The target was the PTS transporter subunit EIIB from Fusobacterium.

Target sequence: MKFFKNLFSKLNTEKNLDLDTVGDDMLLVIAKEYIEALGGKENIKNIYSCSTRLRVCLKENKIEKDKLIEKGAKKIIDLDDFNYQIVIGEKAIKLEENINRYLR

Starting binder sequence: SDEQFMEFADRADAEDLPEEAIIELMPEEDFRALRRMYRRNRRYFAPDAVRVLRRFMRRYRAYRAQ

All structures and binding effects described here, however plausible, were computed rather than measured.

## Round 1: F56V

F56V left predicted binding essentially unchanged. In the binder's fourth helix, Phe56 had packed against the target's Phe3, and the smaller valine still reached it, suggesting that this contact did not need an aromatic ring. The starting design remained the baseline.

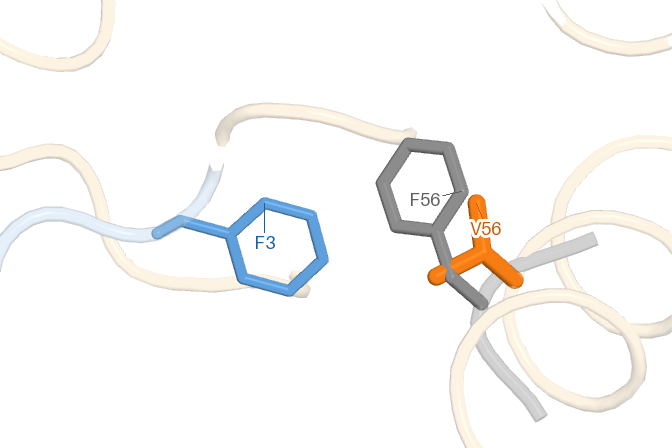
F56V beside target Phe3, with the old side chain gray, the new one orange and target residues blue. Here and below, any dashes link polar atoms that lie close in one sampled model; a bond that most other predictions lack is treated as absent in the text.

## Round 2: D2L/R40E/F45M

D2L/R40E/F45M underperformed in silico by a wide margin and was dropped. The variant could not be placed reliably on the target, so only the old contacts offered clues. Binder Phe45, in a loop, had rested on target Leu11 and Met26, while Arg40 lay at the fringe of target Asp24 and Asp25. Losing the ring or bringing glutamate toward those acids may have outweighed any relief from removing binder Asp2, itself near target Asp25.

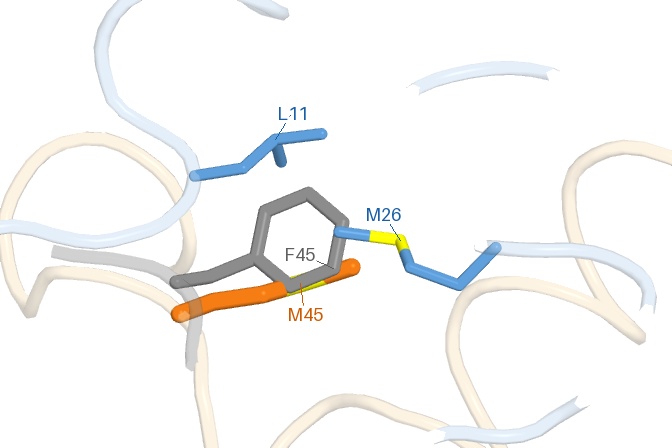
F45M with target Leu11 and Met26.

## Round 3: M6E/D13F/I22L/Y44F

The predicted effect of M6E/D13F/I22L/Y44F was strongly negative. No dependable complex emerged, and the baseline stood. Binder Asp13 had hydrogen-bonded to the backbone of target Phe3, Phe4 and Lys5, at the start of a helix, where exposed amide groups welcome a carboxylate. Phenylalanine could not offer that cap.

The replacements also put a charge where binder Met6 met target Leu28 and Val29, reshaped Ile22 beside target Phe3 and Phe4, and removed the hydroxyl from Tyr44, which had bonded to target Thr21. Any of these could have contributed.

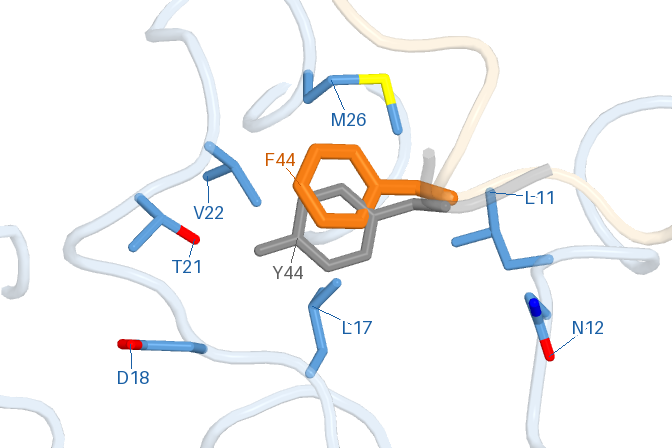
Y44F among target residues including Leu17, Thr21, Val22 and Met26.

## Round 4: F5Y/D13Y/R36Y/P47R

F5Y/D13Y/R36Y/P47R was predicted to impair binding severely and was set aside, with no trustworthy binding mode. The binder again lost its Asp13 cap, a plausible cause, though not an isolated one. Its Phe5, packed against target Phe4 and Phe8, also acquired a polar hydroxyl. Arg36 had only grazed target Asp25, and Pro47 had lain against target Glu14.

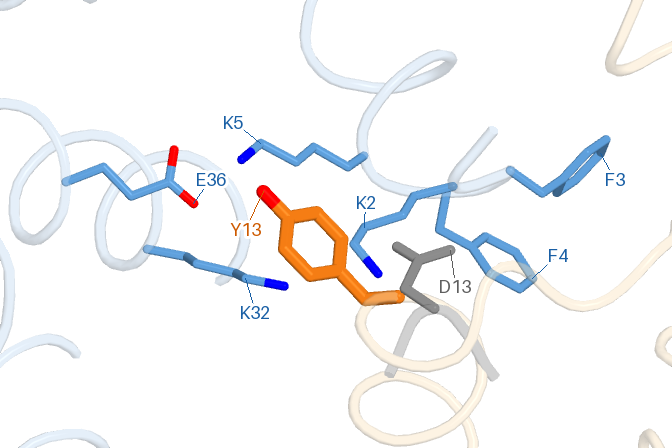
D13Y laid onto the earlier design's pose, near target Lys2, Phe3, Phe4 and Lys5.

## Round 5: A49D

A49D was predicted to weaken binding and was not kept. Ala49, in the binder's fourth helix, had packed against target Lys10. Aspartate might have paired with that lysine, but here it merely brushed target Leu7, and binder Ala46 lost its packing and backbone hydrogen bond with Lys10. New contacts from binder Tyr44 and Phe45 apparently did not compensate.

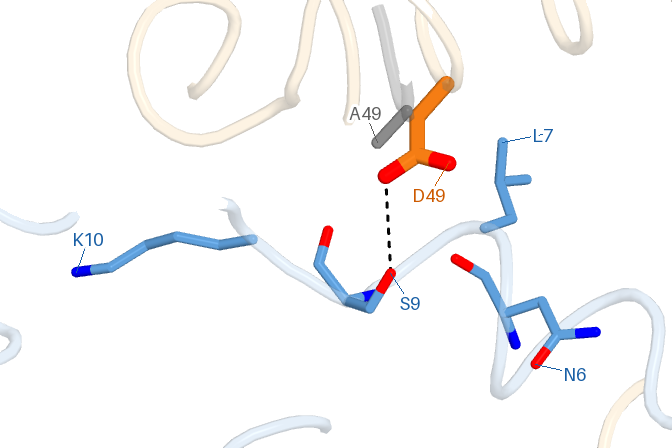
A49D near target Leu7 and Lys10.

## Round 6: D2M/L17Y/L34F/F56V

D2M/L17Y/L34F/F56V outperformed the starting design in silico and became the baseline. At binder position 2, methionine packed against target Asp25, replacing a close approach of like charges. In the third helix, Leu34 had hardly reached target Phe4, whereas phenylalanine engaged both Phe4 and Phe8.

Binder Tyr17 made no steady contact, and Val56, neutral when tried alone, stayed on target Phe3. Reduced repulsion and added aromatic packing were both plausible explanations, but neither was tested separately.

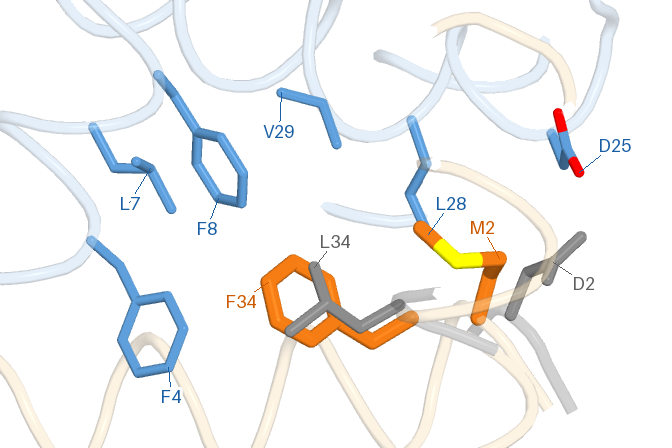
D2M and L34F with target Phe4, Phe8, Asp25 and nearby residues.

## Round 7: M6L

For M6L, the predicted effect was negative. Met6, in the binder's first helix, now spanned target Phe8, Leu28, Val29, Lys32 and Tyr102, but leucine retained only Leu28. In this setting the shorter, branched side chain seemed less able to cover the surface, and methionine stayed.

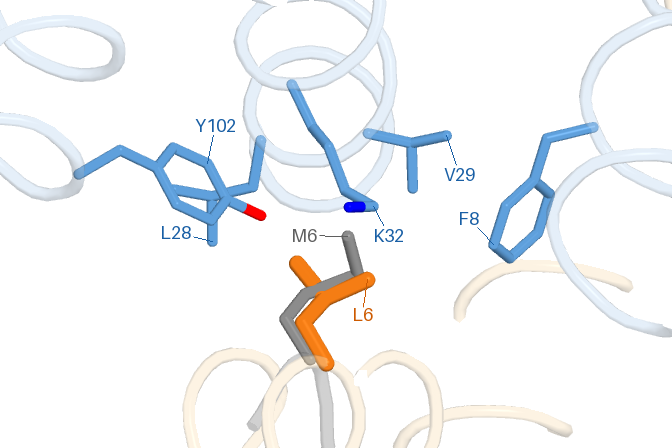
M6L with target Phe8, Leu28, Val29, Lys32 and Tyr102.

## Round 8: V52I

V52I performed about as well as the baseline in silico and was not adopted. At this site in the binder's fourth helix, valine and isoleucine both packed against target Phe3 and Leu7. The extra carbon found no new partner.

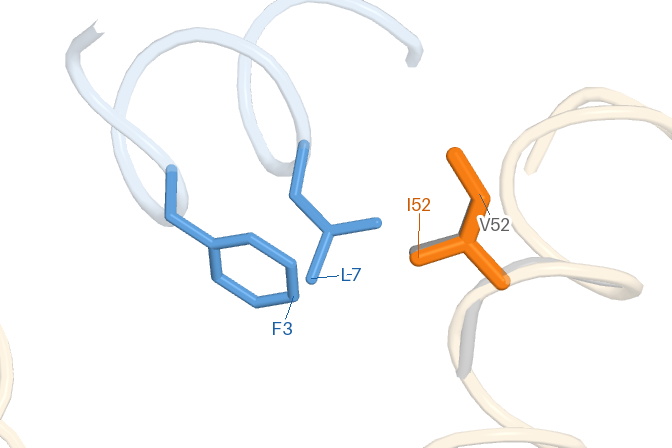
V52I beside target Phe3 and Leu7.

## Round 9: A14L/F34Y/L53V

A14L/F34Y/L53V was predicted to weaken binding greatly, leaving the baseline in place. Its position on the target was too uncertain to interpret. A hydroxyl on binder Phe34 may have been unwelcome beside target Phe4 and Phe8, and shortening Leu53 may have loosened its fit against target Leu7. The enlarged Ala14 site had previously only skimmed target Lys2.

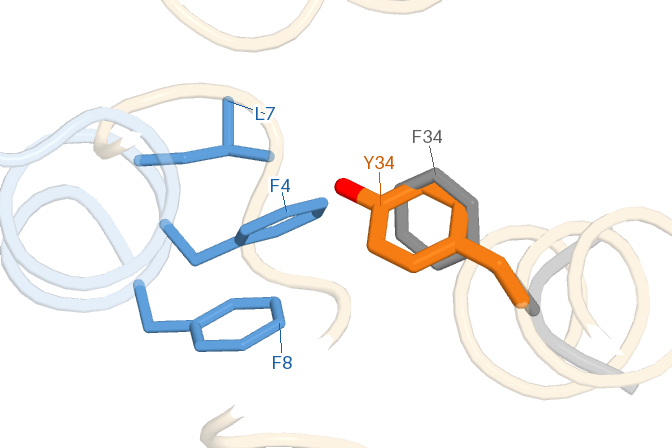
F34Y laid onto the earlier design's pose, with target Phe4, Leu7 and Phe8.

## Round 10: N41I

N41I alone had a large negative predicted effect and was discarded. Asn41, in the binder's third helix, had hydrogen-bonded to target Asp25 and the backbone of Gly23 while packing on Met26. Isoleucine preserved the packing but neither bond, and binder Met6 and Phe34 also lost contacts. The site appeared to need polar bonding that a hydrocarbon could not supply.

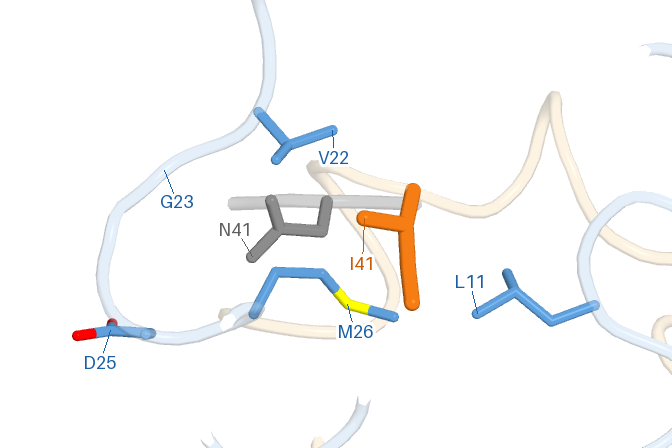
N41I with target Gly23, Asp25 and Met26.

## Round 11: M37F

M37F was predicted to improve binding and was carried into the new baseline. Met37, also in the binder's third helix, had by then been touching target Asp25 and Met26. Phenylalanine kept these and reached Phe8 and Val29 as well. Its broad, rigid ring probably filled the space between the target's helices better, even though binder Met6 and Phe34 gave up some packing.

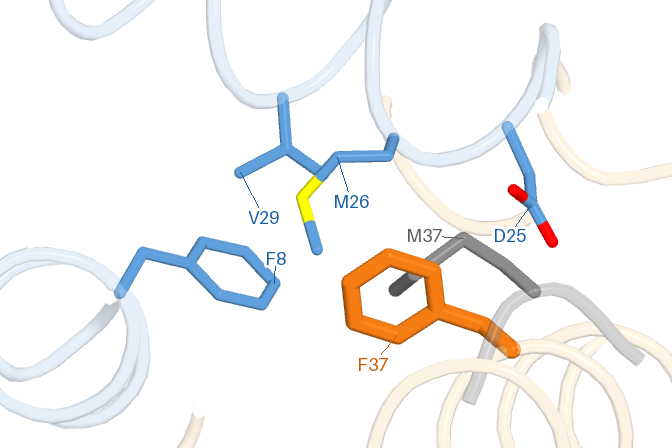
M37F with target Phe8, Asp25, Met26 and Val29.

## Round 12: A9V/F37R/N41K

In silico, A9V/F37R/N41K fell far short of the baseline and was rejected. No convincing complex was obtained. Positive charges at binder positions 37 and 41 might have complemented target Asp25, but the old residues had also packed on nonpolar side chains, including target Met26, where burying charge would be costly. Valine may additionally have crowded target Phe4, against which binder Ala9 had rested.

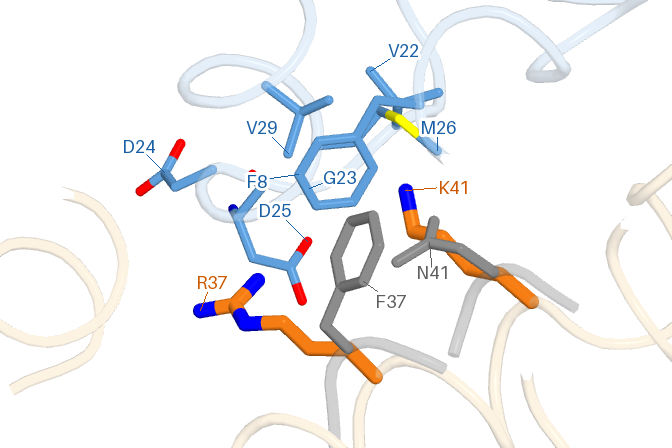
F37R and N41K laid onto the earlier design's pose, near target Phe8, Asp25, Met26 and Val29.

## Round 13: N41S/Y44K/F45W/A49D

N41S/Y44K/F45W/A49D was predicted to impair binding sharply, gave no reliable pose and was not retained. Binder Tyr44 had covered target Leu17, Val22 and Met26, a patch that lysine would probably suit poorly. The binder also received a bulkier ring where Phe45 met target Leu11, a shorter residue where Asn41 met Met26, and a charge where Ala49 met Lys10. Their separate effects could not be resolved.

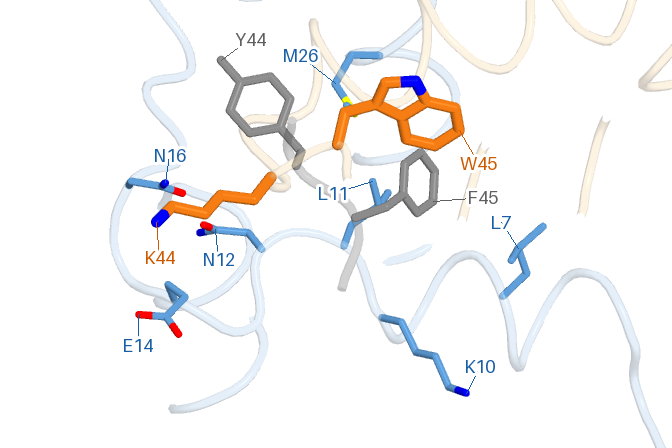
Y44K and F45W laid onto the earlier design's pose, near target Leu11, Asn12 and Met26.

## Round 14: M2W/E3K/D13H

M2W/E3K/D13H underperformed heavily in silico, so the baseline held. Binder Trp2 added a hydrogen bond to the backbone of target Asp25 and packing on Val29. However, lysine at binder position 3 forfeited the glutamate's salt bridge with target Arg101, and His13 only packed against target Lys5, without the aspartate's backbone bonds. These polar losses probably outweighed the added packing.

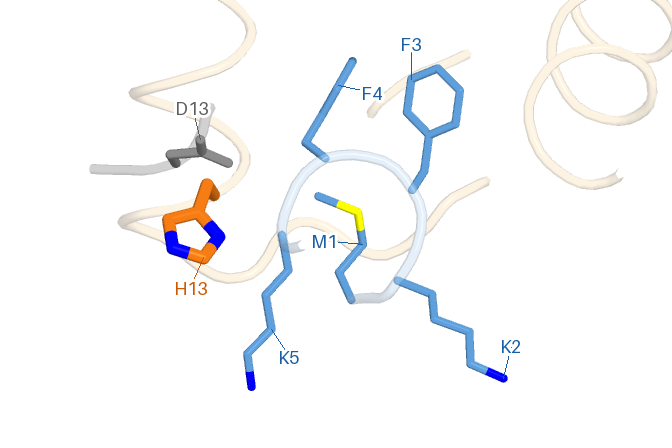
D13H with target Met1 through Lys5.

## Round 15: Y17K/N41D/A46S

The predicted effect of Y17K/N41D/A46S was negative, and it was not pursued. Binder Asp41 gained a hydrogen bond to the backbone of target Gly23, Ser46 bonded to the backbone of target Lys10, and position 17 remained peripheral. The new bonds did not explain the decline. Possible causes were the carboxylate introduced near target Asp25 and the loss of packing by binder Met6 on target Phe8 and by Phe34 on Phe4.

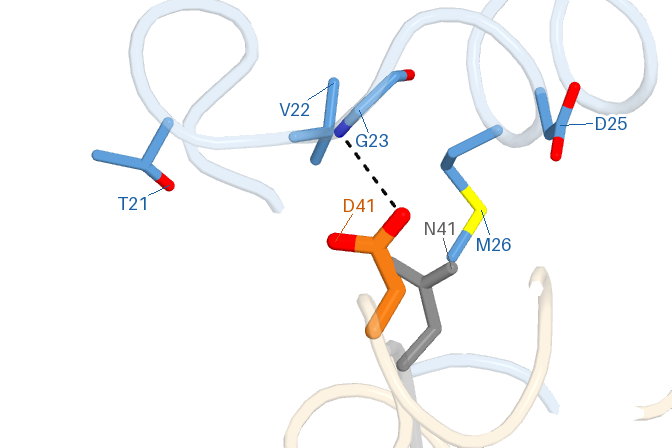
N41D near target Gly23, Asp25 and Met26.

## Round 16: A49D

On the current baseline, A49D had no appreciable predicted effect and was left out. This time binder Asp49 formed a salt bridge with target Lys10 and packed on Leu7, where alanine had simply packed on Lys10. The pairing may have offset the cost seen in round 5, but it brought no net advantage.

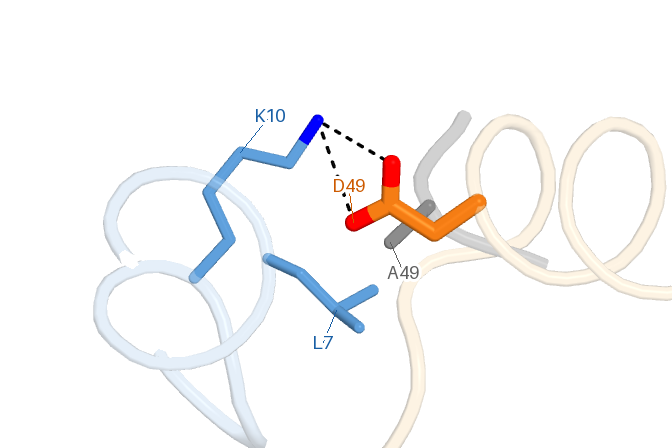
A49D with target Leu7 and Lys10.

## Round 17: M2E/M6L/Y17L

M2E/M6L/Y17L was predicted to strengthen binding and became the baseline. Binder Met6 had been packing on target Phe8 and Val29, and leucine added Asp25 and Leu28. The contrast with round 7 suggested that leucine's fit depended on its neighbors, which now included Phe37, although its contribution was not isolated.

Binder position 17 returned to leucine and still only skimmed target Phe3. Glu2 exchanged methionine's packing for a like-charge approach to target Asp24 and Asp25, which did not account for the gain.

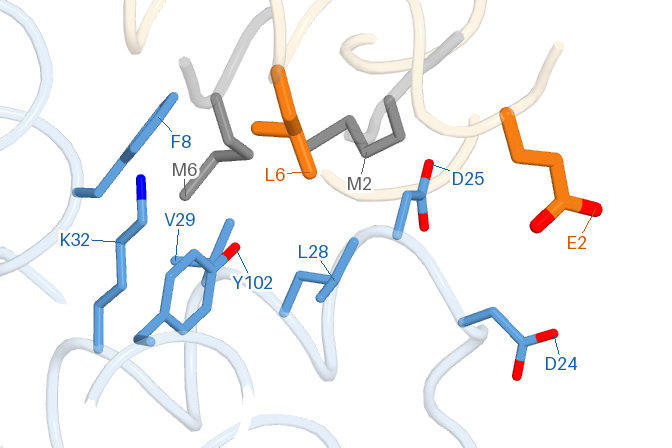
M6L and M2E with target Phe8, Asp24, Asp25, Leu28, Val29 and nearby residues.

## What the predictions favored

The round 17 design was the best overall, far outperforming the start in silico, with a confidently modelled interface. Its net replacements were D2E/M6L/L34F/M37F/F56V.

Final binder sequence: SEEQFLEFADRADAEDLPEEAIIELMPEEDFRAFRRFYRRNRRYFAPDAVRVLRRVMRRYRAYRAQ

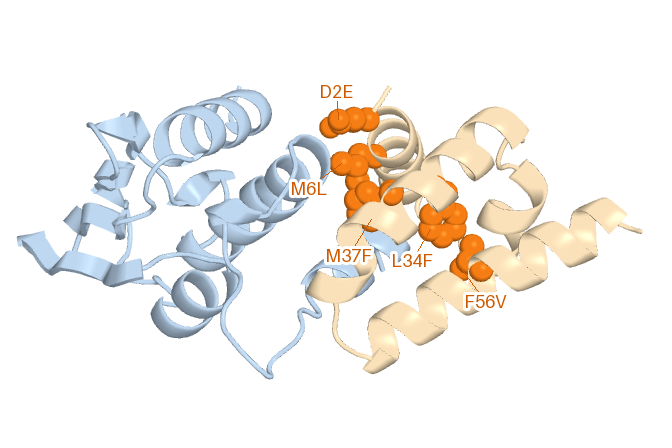
The final complex, with the target pale blue, the binder pale orange and side chains that differ from the start as orange spheres.

The predictions favored nonpolar coverage of the target's Phe3, Phe4, Leu7, Phe8, Met26 and Val29. On the binder, this meant phenylalanine at 37, the clearest single improvement, supported by rings at 5, 44 and 45 and hydrophobic side chains at 6, 22 and 53. Positions 52 and 56 tolerated changes in hydrophobic size, while the choice of methionine or leucine at 6 depended on context.

Around this core, the favored designs kept binder Asp13 capping the target's first helix, Asn41 beside target Asp25 and Met26, and Tyr44 bonding to target Thr21 and Asn12. Binder Glu3, Asp10, Arg40 and Asp48 paired with target Arg101, Lys32, Asp25 and Lys10, respectively.

The predictions argued most directly against isoleucine at binder position 41 and gave no reason to add an acid at 49. With less certainty, because those replacements came in groups, they also disfavored losing Asp13 or placing charges at the packing positions 6, 37 and 44.